How does a binder cover a patch of protein that is partly oily and partly wet? Nonpolar side chains gain from being buried, while amides and charges give up their water only at a price, so a mixed surface needs the matching chemistry in each spot. The site in this design run posed that problem, with leucine, proline and phenylalanine lying among glutamine and arginine. It belonged to a high-potential iron-sulfur protein from Pseudomonadota, and the binder was a nanobody of 119 residues. No experiment stands behind the structures or binding outcomes described here; all of them are predictions.

The target sequence: MVSRRNFVKLAAVSASVPLLGQVSLSASAAEKVPADDPAALSLKYVEVASDATRTDKGGVAGADQICGNCRFYADSDTPDWGGCVLFQNRLVAKGGWCVGWVPAT

The starting nanobody: QVQLVESGGGLVQAGGSLRLSCAASGSIDFIFLTGWYRQAPGKQRELVAAINLFGRTNYADSVKGRFTISRDNAKNTVYLQMNSLKPGDTAVYYCNLAKLEGGELYEYWGQGTQVTVSS

Backbone model:
């Protein structure tokens, strides 16, 4: 203790190091859409596109449609998974599909 | 068909607030997702906020904590409360609605409402 009255603030202030600003880059970026999610069920989302019946759409054959080439899909830091606008940026499988699929371009 | 009418845009000073409304009419059964996009001159249209049928929301990082999306099912209307507005929020704001019908997802767009934030 440097001083009881006047200098204690200096020592105490030194001990109150601010929360280290290690910006936590990705809090919940790893949240995958659960299989029982009501929105996923409504859109018939599957993690493997070949498990779905896919009809031609937007000039793209159904067999070529996956989340990875959908307008709503964005790559993430998780390999083979990305955020989807239709699921509020929760992760969908890149090789998956749902009825909301639309061509990227 | 679905018709979307935006209202509530206008000129506001930085730090001010606006509330946008998007009223849906027509064949409005099975609305899956409703939201707001914006487009500034020379920029790509970007998602601002969305709310799904079950009340789950999403926001662009640039508006989190300042904008709030909400829905009034009785009026078939979605609102965007915009607080702490910045000049960078200046854009045309478009209402977007995604409807599930016959196993397909259909999108509808409003005509847009201008929001201008002066410094």
């Amino acid at each position: 203790m440097v001083s009881r009255r006047n200098f204690v603030k200096l020592a105490a202030v030194s001990a109150s190091v601010p929360l280290l600003g290690q910006v936590s880059l990705s809090a919940s970026a790893a949240e995958k859409v659960p299989a029982d999610d009501p929105a996923a069920l409504s859109l018939k989302y599957v993690e493997v596109a070949s498990d779905a019946t896919r009809t031609d759409k937007g000039g793209v054959a159904g067999a070529d449609q996956i989340c990875g080439n959908c307008r709503f899909y964005a790559d993430s830091d998780t390999p083979d998974w990305g955020g989807c606008v239709l699921f509020q940026n929760r992760l969908v499988a890149k090789g998956g599909w749902c009825v909301g699929w639309v061509p990227a371009t | 068909q679905v018709q979307l009418v935006e209202s509530g845009g206008g000129l506001v000073q930085a730090g001010g607030s606006l509330r946008l409304s998007c009223a849906a009419s027509g064949s409005i059964d099975f609305i899956f997702l409703t939201g707001w996009y914006r487009q500034a001159p020379g920029k790509q249209r970007e998602l601002v906020a969305a709310i799904n049928l079950f009340g789950r929301t999403n926001y662009a990082d640039s508006v989190k904590g300042r904008f709030t999306i909400s829905r009034d099912n009785a009026k078939n209307t979605v609102y965007l409360q915009m607080n702490s507005l910045k000049p960078g929020d200046t854009a045309v704001y478009y209402c977007n609605l995604a409807k599930l019908e016959g196993g397909e997802l259909y999108e509808y767009w409003g005509q847009g409402t201008q929001v201008t934030v002066s410094s």

Residues are numbered sequentially along each chain, not by an antibody numbering scheme. In the starting model, the binder's F32 in CDR1 lay against the target's helical A39 and L43, and its neighbor L33 met target L86. From CDR2, F54 covered target P38 and A39, while N52, R56 and N58 gathered around target Q88, with N52 supplying a hydrogen bond. From CDR3, L100 touched target L43, L105 rested on target L86 and G100, E104 paired with target K57, and E107 paired with target R71.

A script chose the edits, all of them in the binder. Each mutant was built from the best design so far, which I call the working design, and was compared with it.

Given F30S, in CDR1, the model expected improved binding. Neither the phenylalanine nor the serine kept a steady contact with the target, so the interface offered no direct explanation. Replacing an unused aromatic ring with a small polar group may have suited the loop or its exposure to water. S30 was carried forward.

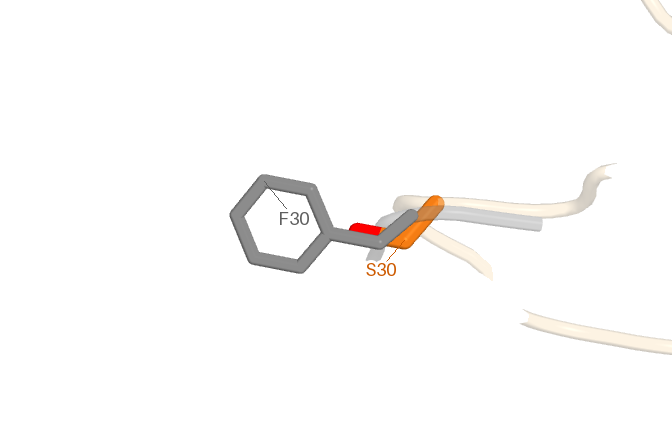
F30S, with no target residue near enough to draw; in these close-ups the old side chain is gray, the new one orange and any target residues blue. In every panel, a dashed line is a polar contact in that particular model; the discussion ignores those that don't recur across predictions.

Under L105V, in CDR3, predicted affinity went down sharply. The leucine had been touching target F72, L86 and G100, and the valine reached the same residues, but the binder shifted its pose. Elsewhere, binder L33, R56 and N58 picked up new interactions with target Q88, including hydrogen bonds involving backbone atoms. Valine is a carbon shorter and branches right beside the backbone, so it may have kept its partners only at the cost of a poorer overall fit. Extra contacts did not make a better design, and L105 stayed.

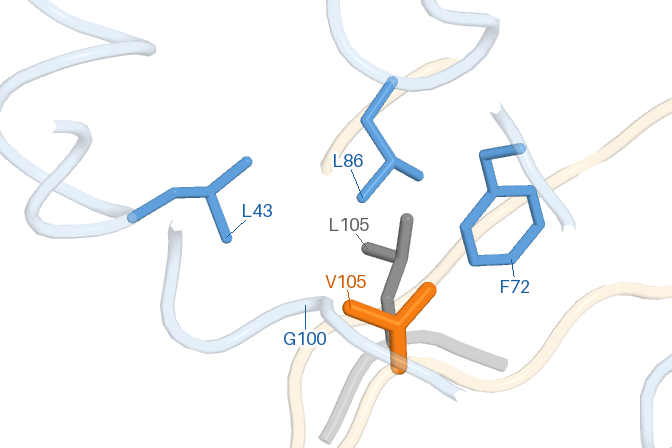
L105V with target L43, F72, L86 and G100, the old binder laid onto the new pose.

The computed verdict on E107L, also in CDR3, was affinity-reducing. The glutamate had formed a salt bridge with target R71 and leaned against target F72, whereas the leucine held no lasting contact with the target. A nonpolar side chain might have seemed a good partner for F72, but it did not settle there, and it had no charge to offer the arginine. The lost ion pair was the likely cost, and the working design kept its glutamate.

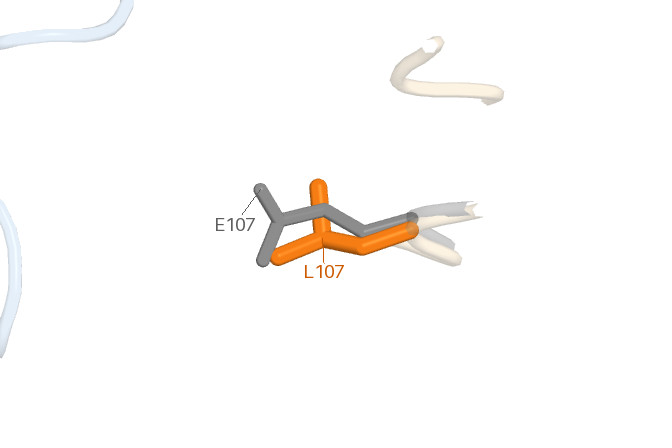
E107L, with the old binder laid onto the new pose and no target residue close enough to show.

In terms of predicted binding, F32I made the nanobody far inferior to the working design. The CDR1 phenylalanine had rested against A39 and L43 on the target's helical surface. With isoleucine, the model could not place the binder with confidence, so there were no reliable new contacts to read. Both residues are hydrophobic, which suggested that this spot depended on the breadth and reach of the flat ring. The edit was dropped.

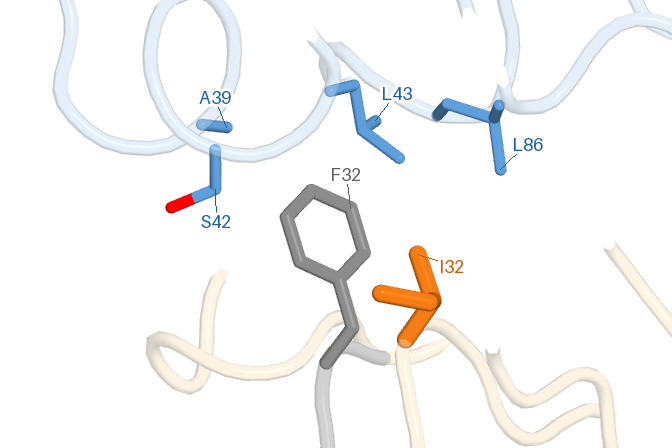
F32I alongside target A39, S42, L43 and L86.

In the modelled complex, the F54H mutant bound far less favorably than the working design. The CDR2 phenylalanine had covered both P38 and A39 of the target, while histidine retained only P38. Proline and alanine present small hydrocarbon surfaces, and their side chains offer no hydrogen-bonding partner to an imidazole. A smaller, more polar ring probably covered less of this patch and paid more to leave water. Histidine was not adopted.

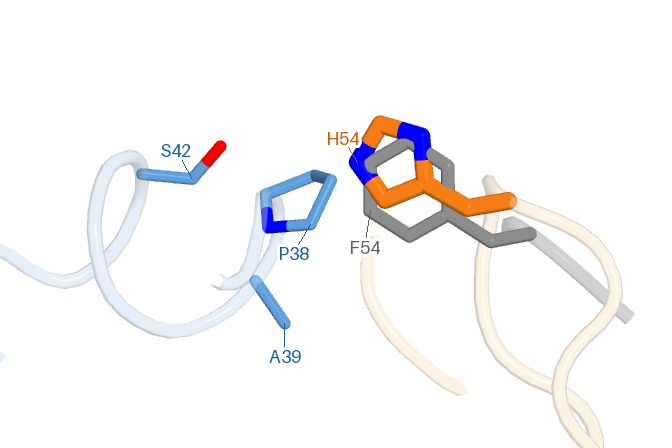
F54H next to target P38, A39 and S42.

The predicted grip of the F54W mutant on the target tightened. Tryptophan touched the same target residues as phenylalanine, P38 and A39, so the gain did not come from a new partner. Its broad indole plausibly covered them more fully, and proline rings often sit well against aromatic faces. Taken with the histidine result, this pointed to a preference for a large, mostly nonpolar ring. W54 joined S30 in the working design.

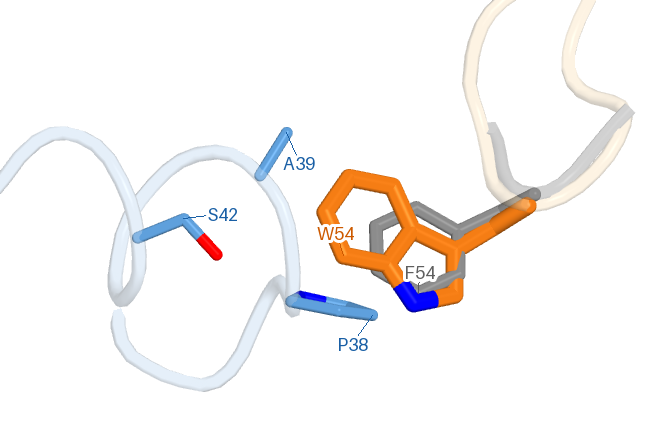
F54W next to target P38, A39 and S42.

Given R56Y, in CDR2, the model expected greatly diminished binding. The arginine had lain along target Q88 and R90, an awkward-looking arrangement that brought two positive charges together. In this working design, however, it also formed a salt bridge with target E31. Tyrosine removed the like-charge pairing, yet no dependable pose emerged for the mutant. Arginine's long, flexible chain and its charge may have been worth more than any repulsion cost, and it was retained.

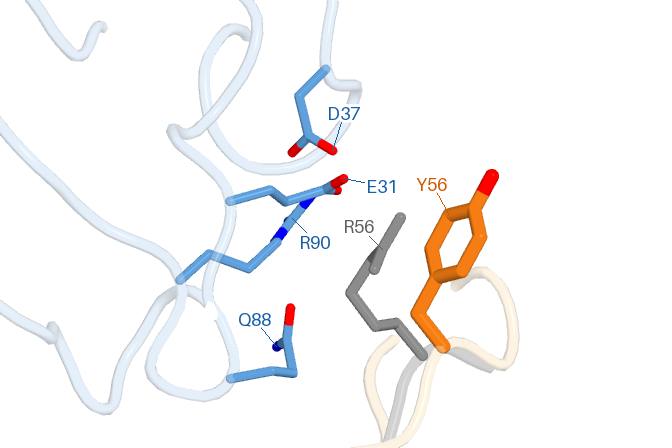
R56Y among target E31, D37, Q88 and R90.

Under L105N, computed affinity fell steeply. The leucine had sat against target F72, L86 and G100, and with asparagine the binder's position became uncertain. Asparagine is roughly leucine's shape but ends in a polar amide, which would be costly to bury against a ring and a hydrocarbon chain. Valine had hinted that shape mattered at this position, and asparagine suggested that nonpolar character did too. Leucine remained.

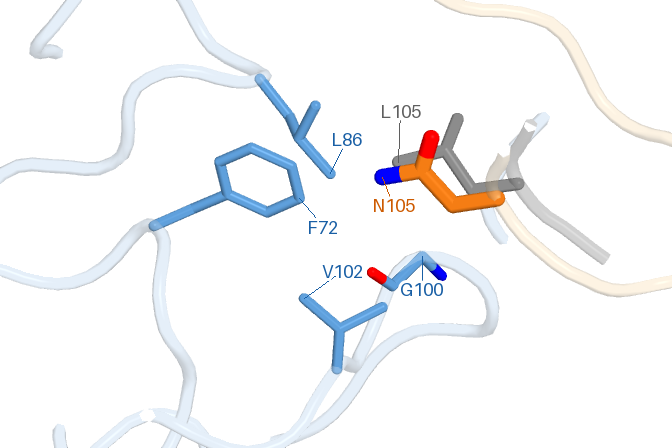
L105N with target F72, L86, G100 and V102, the mutant laid onto the earlier design's pose.

The prediction for T34K, in CDR1, was affinity-enhancing. Neither threonine nor lysine made a persistent contact with the target, so the contacts did not account for the gain. An indirect effect on the neighboring binder residues F32 and L33 was conceivable, but there was no sign of a new salt bridge to the target. K34 was carried forward with S30 and W54.

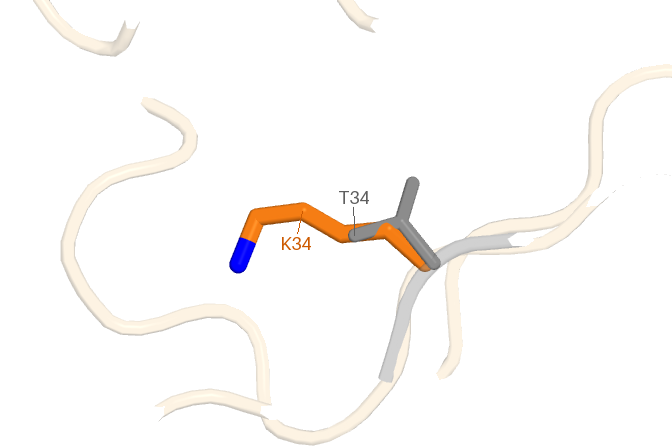
T34K, with no target residue within drawing range.

As a partner for the target, the I28T mutant was predicted to be inferior to the working design. This CDR1 position had no steady hold on the target before or after the edit, but the interface changed elsewhere. Binder F32 lost its contact with target A39, and binder L100 lost its contact with target S42. The isoleucine may have helped brace the loops from behind, a job that the smaller, more polar threonine would do less well. I28 was kept.

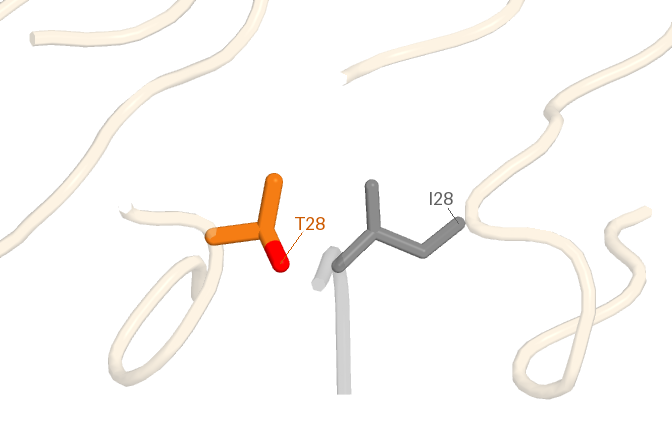
I28T, with the old binder laid onto the new pose and no target residue near enough to appear.

In the calculations, the I31D mutant bound much less favorably than the working design. The isoleucine, another CDR1 residue, had not engaged the target consistently, yet with aspartate the model found no pose it could trust. Direct contacts did not explain this. One possibility was that a charged, strongly hydrated group unsettled the loop immediately beside binder F32. The edit was discarded.

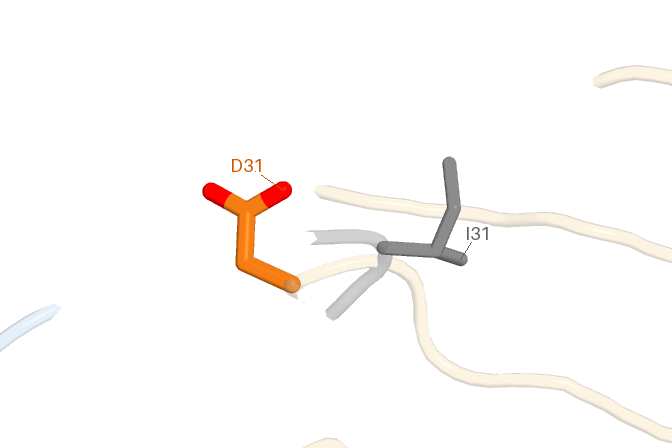
I31D, with the mutant laid onto the earlier design's pose and no target residue close enough to draw.

The modelled grip of the L105I mutant loosened. In this working design the leucine touched target L86 and G100, and isoleucine kept only L86. Binder F32 gained a contact with target L86, and binder L33 and A50 gained interactions with target Q88, the latter through a backbone hydrogen bond. Against that, L33 lost target V85, and the salt bridge from binder E107 to target R71 disappeared.

Isoleucine has the same atoms as leucine, so the place where the chain branches was the likely issue. It did less harm than valine or asparagine had done in earlier working designs, consistent with a need for length, shape and nonpolar character together. L105 stayed in place.

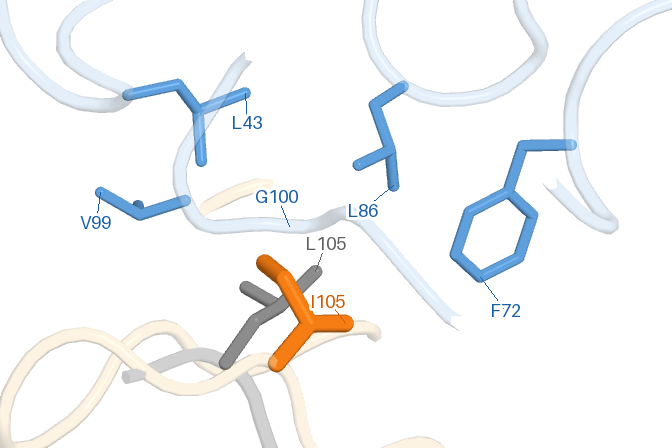
L105I among target L43, F72, L86, V99 and G100.

Given L33M, in CDR1, the model expected essentially unaltered binding. Leucine and methionine both lay against target V85 and L86. This nonpolar loop patch apparently accepted either a branched chain or a flexible straight one of similar bulk. With no clear advantage for methionine, the working design kept leucine.

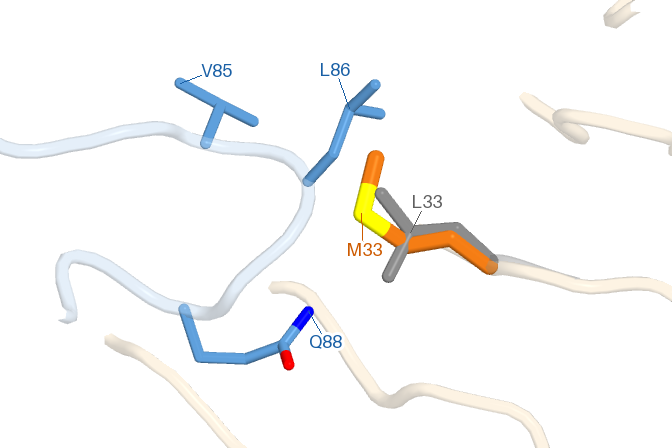
L33M beside target V85, L86 and Q88.

Under R56S, predicted affinity dropped a long way. The arginine had been touching target Q88 and R90, this time without a steady salt bridge to target E31. Serine held on to Q88 but did not reach R90, and a new contact between binder F32 and target L86 did not compensate. Removing the positive charge near R90 had again failed to help. Arginines can stack against each other despite their charge, and that close fit may have been what mattered. Serine was rejected.

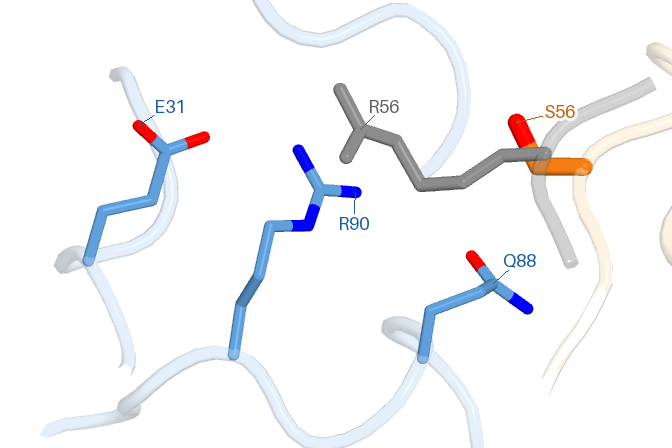
R56S with target E31, Q88 and R90.

N58Q, in CDR2, was computed to be about affinity-neutral. Both asparagine and glutamine rested against target Q88. The edit preserved the amide and added one methylene, which this polar part of the site seemed to accommodate without benefit. N58 was retained.

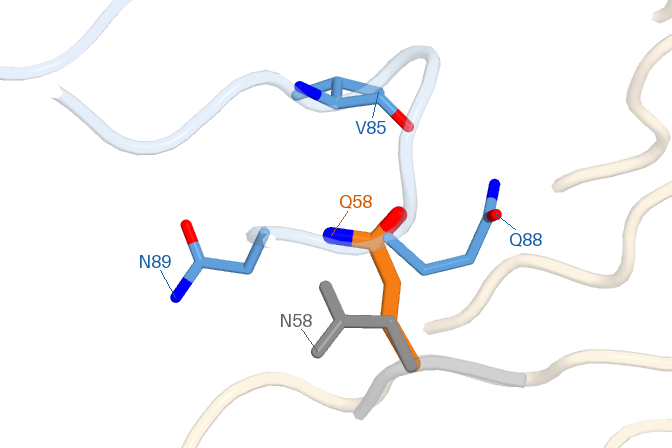
N58Q near target V85, Q88 and N89.

R56Y, now made in the working design that included K34, was predicted to leave the binder far inferior. This time there were contacts to inspect: tyrosine touched target Q88 but lost the arginine's contact with target R90, and binder N52 no longer nestled against Q88. Since both tyrosine and serine had given up R90, bulk alone seemed no substitute for arginine's flexible reach and guanidinium tip. R56 stayed.

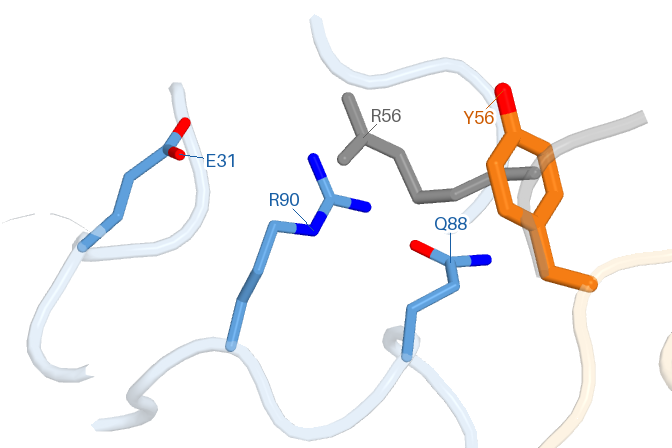
R56Y with target E31, Q88 and R90.

In the predicted complex, the F32P mutant bound far less favorably than the working design. The phenylalanine's contacts with target A39 and L43 vanished, the binder took up a different pose, and the proline only grazed target V85. Proline removes the aromatic ring and also constrains the backbone, so either change could have contributed. Together with the isoleucine result, it suggested that F32 helped anchor the whole binding mode. Proline was not kept.

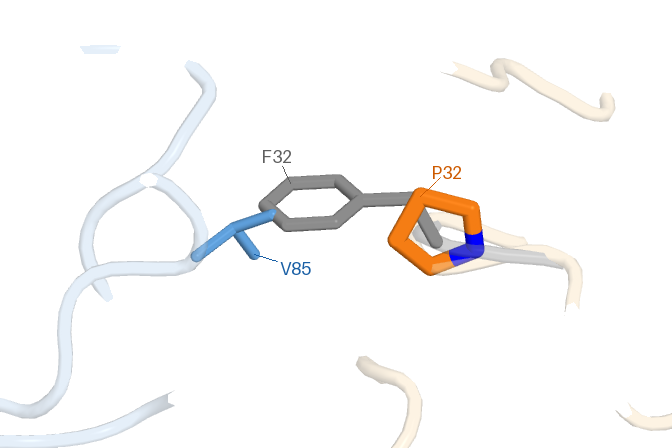
F32P with target V85, the old binder laid onto the new pose.

The best design overall carried F30S, T34K and F54W. It was predicted to bind far better than the starting nanobody, and its interface was modelled with confidence. Of those edits, only F54W sat in steady contact with the target.

The final sequence: QVQLVESGGGLVQAGGSLRLSCAASGSIDSIFLKGWYRQAPGKQRELVAAINLWGRTNYADSVKGRFTISRDNAKNTVYLQMNSLKPGDTAVYYCNLAKLEGGELYEYWGQGTQVTVSS

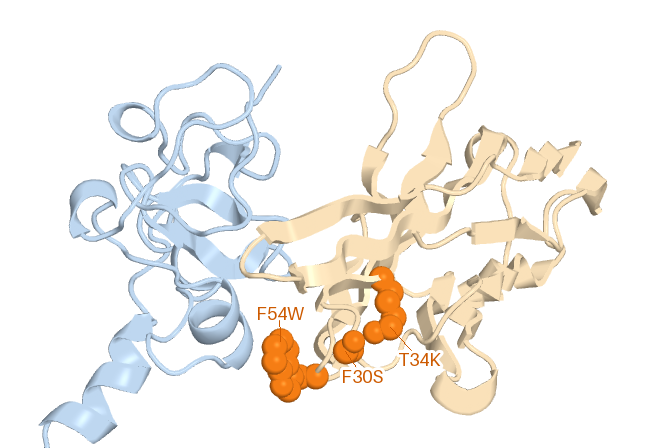
The whole final complex, with the target in pale blue, the binder in pale orange and the side chains that differ from the start as orange spheres.

For this target, the predictions favored broad aromatic rings over the helical patch: tryptophan at binder position 54 against target P38 and A39, and phenylalanine at 32 against target A39 and L43. Over the target's nonpolar loop residues, they favored leucine at 105 against L86 and G100, and accepted leucine or methionine at 33 against V85 and L86. Binder L100, on target S42 and L43, and framework L47, on target V85, completed the nonpolar cover, although neither was varied.

On the polar side, the predictions favored glutamate at binder position 107 to pair with target R71, and arginine at 56 to lie along target Q88 and R90 despite the like charge. Either amide served at 58, while the untested N52 supplied a hydrogen bond to Q88. Away from direct contact, they preferred serine at 30 and lysine at 34, and kept the isoleucines at 28 and 31. The changes to avoid, by these predictions, were shrinking or removing the aromatic rings, giving 105 a polar or beta-branched side chain, trading away the charged residues at 56 and 107, and assuming that a CDR1 residue was free to change just because it did not touch the target.